# Single-residue changes in a minibinder against an Hcp1 family effector

The target is an Hcp1 family type VI secretion system effector.

Target sequence: MPIYMQLDGVPGDATHETHREWMDIETLHWNVARNMNTQAGSTANREASEPTVSEVVLTKVTDSSSTKLFAEACTGRTGKLCTIHLVTTGNPGDTYVEYKLTNTLVSNYSVDTSGDRPVETIRLNFTKMEVKYIPHDENHSPQSPMIASYDLTTTKAA

Starting binder sequence: SRPADEKMLRENIRFAKKYLSPEAYKDLLEAAESSKSIAEFGDNAAKVFAKHKTKHSAPMAIVFNMSLLNPEKHYKSGGEIAEFMKKN

Structure prediction before any mutation:
């Protein structure tokens, strides 16, 4: 499944028709978690902390973006817009999921050179995540999306 | 904000109703009615999406569950979500 990422000011080597100069991404991971308390003898009442949306962790093969990603990890202080597209297999394929990360900083950059080409692992910190699911019809036309967003900065203390 | 969060929830419920089968939507409503917390509803909703698999199920479940994080600020139970669902 093709994955493409655009981080403002950080061009990559993707040549896909609608993602020129985006980054080709191999893997994407994030989660949501809460601390939950289970009390003995009760199944009806559980207490939970506020939810935590993780930083996004992704992998990519080293490309022309790598120098700027390294610099962002070292000295980046101004958050940038990050857009990630999940695209169906095809030519050109359909963008069916879009992530938008607001105020994005690179919190970790690592490199593994054990394979044919260096592979980088990038961890992204952000203050808001928006996710869209974009259904497409039989003619590959996008339909109205399902959208949710979560602002990590509005989490209240318990 | 609560009005913005409720607008998002309303739009996502309308989306689910359009793309879920009538049986799946009925199961989702029942999951909401029987859930005593928003977290429990999230878990039960995931089971509904897993039971009624279509090409829409996985990406819809992700967006739907994310949309529930905001109502948790405002609602205590799935029953409150179920009332919201019935109004749409």

Every structure described here is computed, and every statement about binding is inferred from those structures rather than measured.

## 1. Binder position 64, F to Y

With the starting binder as the baseline, changing F to Y at position 64 sharply lowers predicted affinity. F64, in helix 4, rests against target M146, whereas the variant has no reliably modelled binding mode. Tyrosine adds only a hydroxyl, which suggests that this nonpolar contact is sensitive to small differences in shape or polarity.

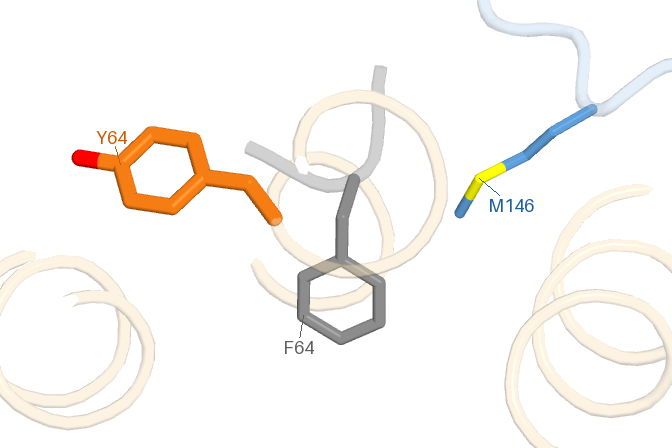
F to Y at binder position 64, overlaid on the baseline pose beside target M146, with the old side chain gray, the new one orange and the target residue blue. The close-ups each come from a single predicted structure, whose polar contacts are dashed; the discussion ignores those that don't recur across predictions.

## 2. Binder position 56, H to S

Predicted affinity falls steeply when H becomes S at position 56. This helix 4 histidine both hydrogen bonds to target Y133 and lies against it. Serine can also form hydrogen bonds, but it is probably too short to take over either role, and the variant cannot be placed with confidence.

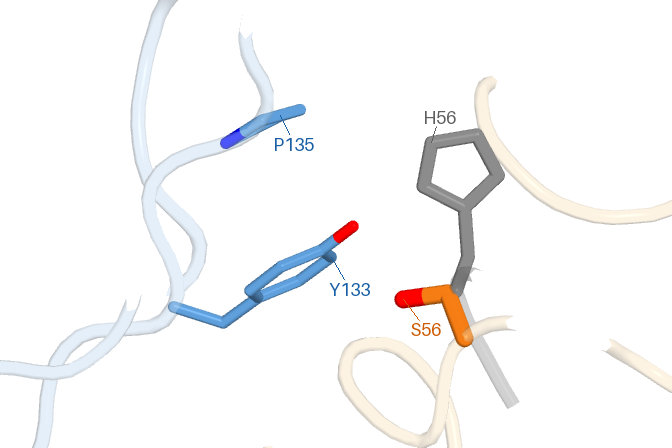
H to S at binder position 56, overlaid on the baseline pose with target Y133 and P135.

## 3. Binder position 69, L to E

The change from L to E at position 69 gives far lower predicted affinity. From helix 4, L69 meets a largely nonpolar patch formed by target V32, P51 and Y150. No dependable complex emerges with glutamate, plausibly because its carboxylate would have to shed water to occupy a surface that suits hydrocarbon.

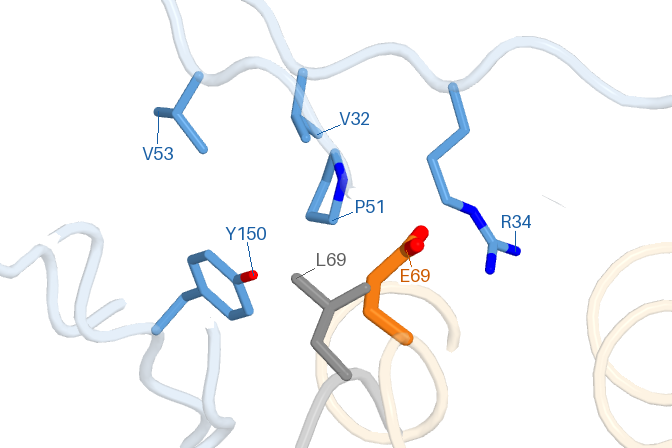
L to E at binder position 69, with target V32, R34, P51, V53 and Y150.

## 4. Binder position 36, K to M

For K to M at position 36, predicted affinity is much lower than the baseline's. K36 lies in a loop and has no persistent contact with the target, yet its replacement leaves the binding mode uncertain. The contacts do not explain this result.

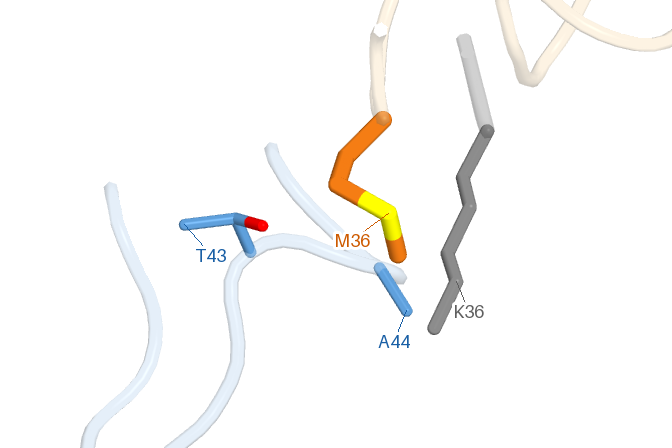
K to M at binder position 36, with target T43 and A44.

## 5. Binder position 15, F to W

Changing F to W at position 15 causes a large fall in predicted affinity. F15 projects from helix 1 to meet target Y133, P135, P145 and M146, a good setting for an aromatic ring. Tryptophan is aromatic too, but its larger ring system may not fit the same space, and no trustworthy pose is obtained.

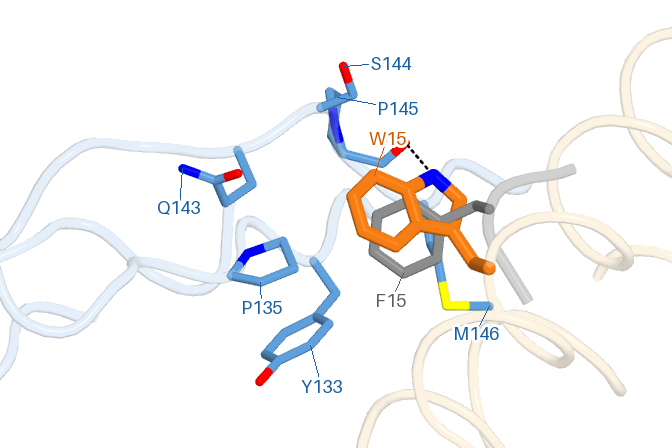
F to W at binder position 15, with target Y133, P135 and Q143 through M146.

## 6. Binder position 19, Y to V

Predicted affinity is far lower with Y changed to V at position 19. In the baseline, this helix 1 tyrosine leans on target P135, a favorable pairing of an aromatic ring with proline. The variant's placement is unresolved. A short, branched valine probably cannot supply the reach or the flat face that this contact needs.

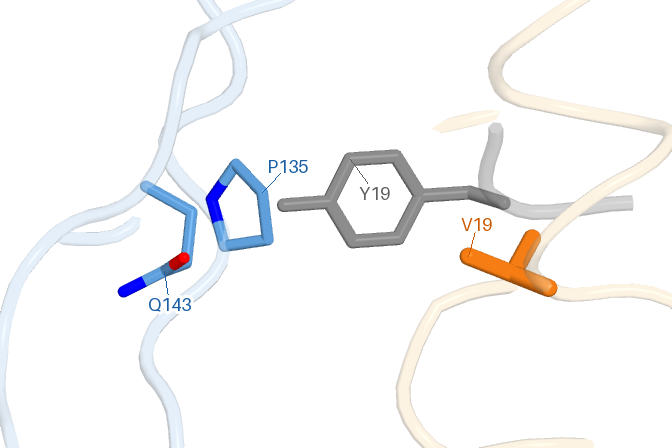
Y to V at binder position 19, with target P135 and Q143.

## 7. Binder position 67, S to A

With S changed to A at position 67, predicted affinity rises. Both side chains only graze target A148 from helix 4, so no new contact accounts for the gain. Alanine favors helices more than serine does and drops a hydroxyl beside a nonpolar residue while staying small, and either effect could help. This design becomes the baseline.

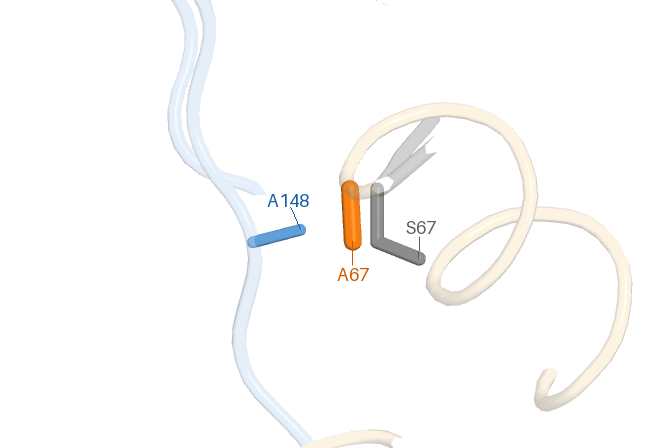
S to A at binder position 67, with target A148.

## 8. Binder position 86, K to R

Changing K to R at position 86 leaves predicted affinity essentially unchanged. Neither residue makes a lasting contact with the target from this site in helix 5, and both are positively charged, so little difference is to be expected. The baseline keeps K86.

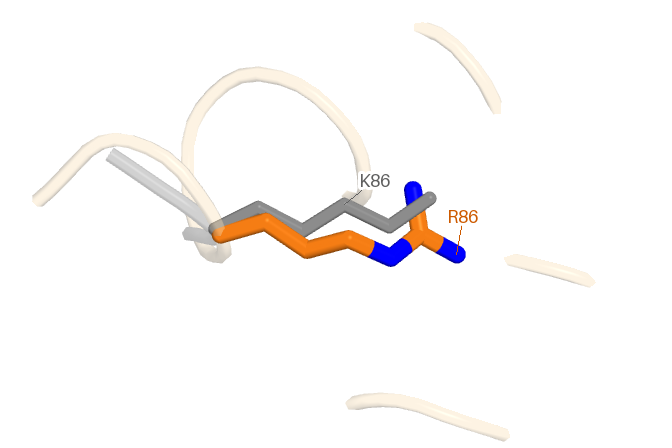
K to R at binder position 86, with no target residue near enough to draw.

## 9. Binder position 8, M to T

A steep fall in predicted affinity follows the change from M to T at position 8. M8 extends from helix 1 onto the target strand at A148 and S149. Threonine is shorter, more polar and less suited to a helix, so it likely gives up that coverage. The variant has no convincing modelled complex.

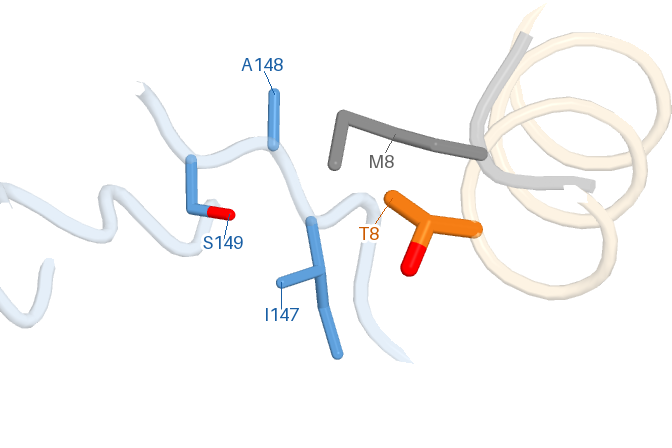
M to T at binder position 8, overlaid on the baseline pose with target I147, A148 and S149.

## 10. Binder position 64, F to M

When F becomes M at position 64, predicted affinity is much lower. The baseline's contact between F64 and target M146 gives way to an uncertain pose. Methionine is nonpolar, so hydrophobicity alone seems insufficient. Together with the tyrosine design, this suggests a need for the particular shape of an unsubstituted phenyl ring.

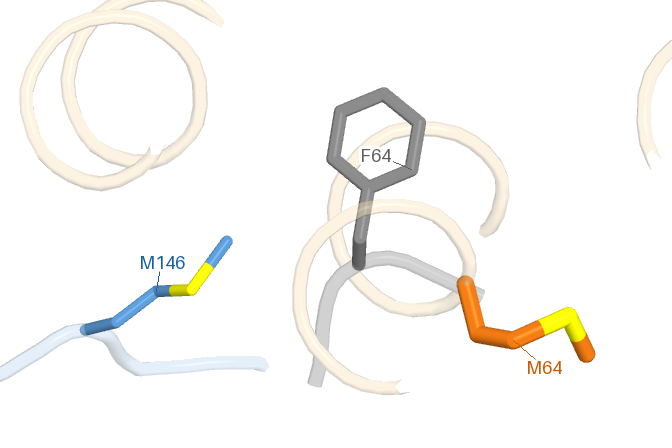
F to M at binder position 64, overlaid on the baseline pose with target M146.

## 11. Binder position 67, A to Q

The design with A changed to Q at position 67 has far lower predicted affinity. A67 just brushes target A148, while the glutamine variant cannot be positioned reliably. Since serine is accommodated and alanine does better, the likely explanation is a tight space with no room for a long polar side chain.

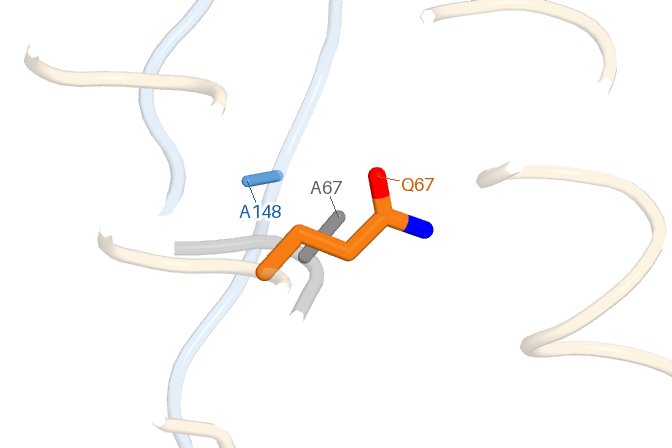
A to Q at binder position 67, with target A148.

## 12. Binder position 15, F to V

Predicted affinity falls on changing F to V at position 15. Valine keeps the contact with target M146 and adds S144, but loses Y133, P135 and P145. Binder M60 newly reaches target Y133, apparently without making up the loss. With tryptophan also disfavored, phenylalanine appears well matched in size to this site.

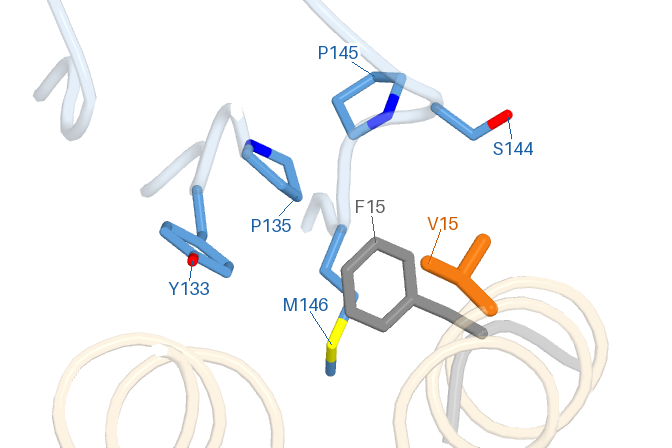
F to V at binder position 15, with target Y133, P135, S144, P145 and M146.

## 13. Binder position 3, P to K

Changing P to K at position 3 greatly lowers predicted affinity. P3, at the start of helix 1, makes no sustained contact with the target, and the variant lacks a well-defined binding mode. Proline may help set the beginning of the helix, but the contacts themselves offer no explanation.

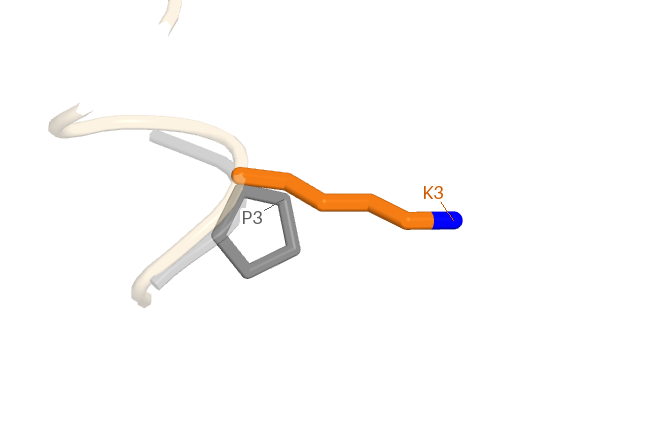
P to K at binder position 3, with no target residue in drawing range.

## 14. Binder position 71, P to A

For P to A at position 71, predicted affinity is much higher. Neither residue engages the target consistently, although binder M60 gains a contact with target Y133. That contact also appears in the valine design at position 15, so it does not guarantee improvement.

Position 71 lies in helix 4, just after binder L69 and N70 and just before E72, all of which touch the target. Alanine restores the backbone NH that proline lacks and may let this segment settle more favorably. The new baseline carries both A67 and A71.

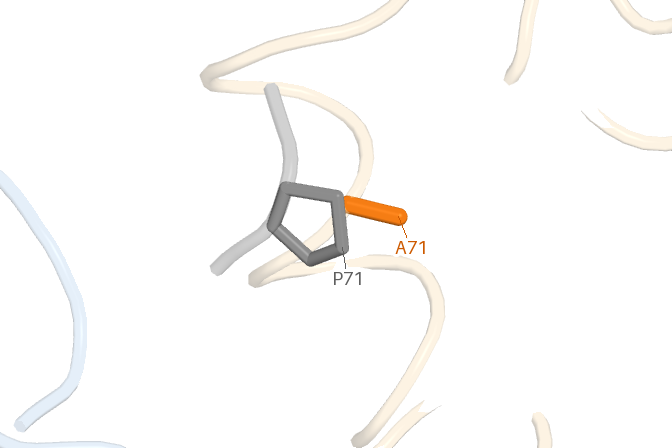
P to A at binder position 71, with no target residue close enough to show.

## 15. Binder position 66, M to E

Predicted affinity drops sharply when M becomes E at position 66. In the baseline, M66 spreads from helix 4 across target W30, M129, V131, A148, S149 and Y150. The glutamate variant yields no credible pose. As at position 69, the probable cost is a charge placed against a mostly nonpolar surface.

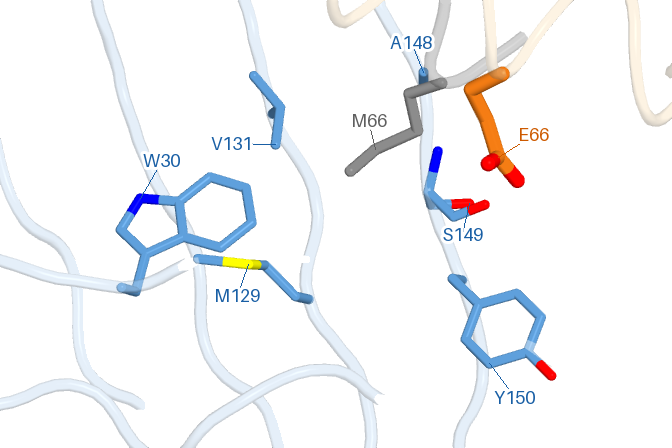
M to E at binder position 66, with target W30, M129, V131, A148, S149 and Y150.

## 16. Binder position 19, Y to W

With Y changed to W at position 19, predicted affinity stays about level. Tryptophan preserves the contact with target P135 and also reaches Q143, without evident benefit. Set beside the valine design, this suggests that a large aromatic side chain matters more than the exact ring. The baseline retains Y19.

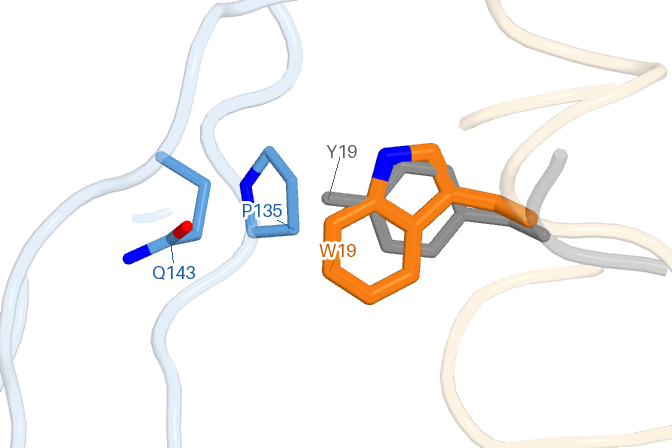
Y to W at binder position 19, with target P135 and Q143.

## The final design and what the target favors

The best design overall is design 14, which combines S to A at position 67 with P to A at position 71. Its interface is modelled with confidence, and its predicted affinity is far higher than that of the starting binder.

Final binder sequence: SRPADEKMLRENIRFAKKYLSPEAYKDLLEAAESSKSIAEFGDNAAKVFAKHKTKHSAPMAIVFNMALLNAEKHYKSGGEIAEFMKKN

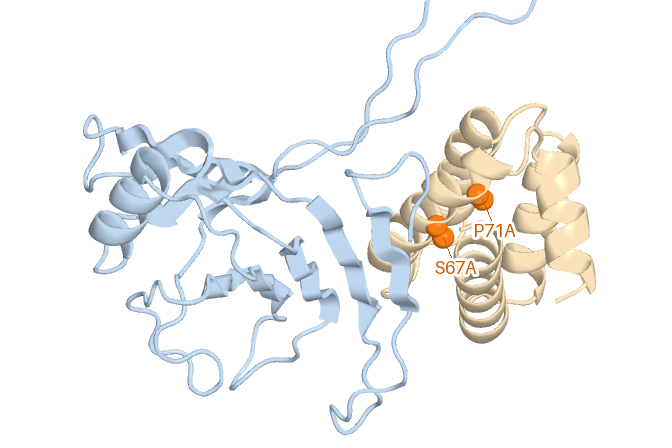
The final complex, with the target pale blue, the binder pale orange and the side chains that differ from the start as orange spheres.

The predictions favor a mainly nonpolar interface carried by binder helices 1 and 4. In helix 1, they favor a long side chain such as M8 over target A148 and S149, phenylalanine at position 15, and tyrosine or tryptophan at position 19 against target P135. In helix 4, they favor H56 against target Y133, F64 against target M146, and hydrophobic M66 and L69 on the surface around target Y150. Alanine is preferred both at position 67, where space seems limited, and at position 71, where the benefit is probably indirect.

Other contacts are modelled but not tested by any change. Binder P59, M60, I62 and V63 extend the nonpolar face, N12 and N70 hydrogen bond to the backbones of target I147 and S149 respectively, and E72 forms a salt bridge with target R34.

The predictions disfavor negative charge at binder positions 66 and 69, the shorter side chains tried at 8, 15, 19 and 56, added bulk at 15 and 67, and even conservative replacements of F64. They also favor retaining binder P3 and K36, a reminder that a residue without a stable target contact is not necessarily free to change.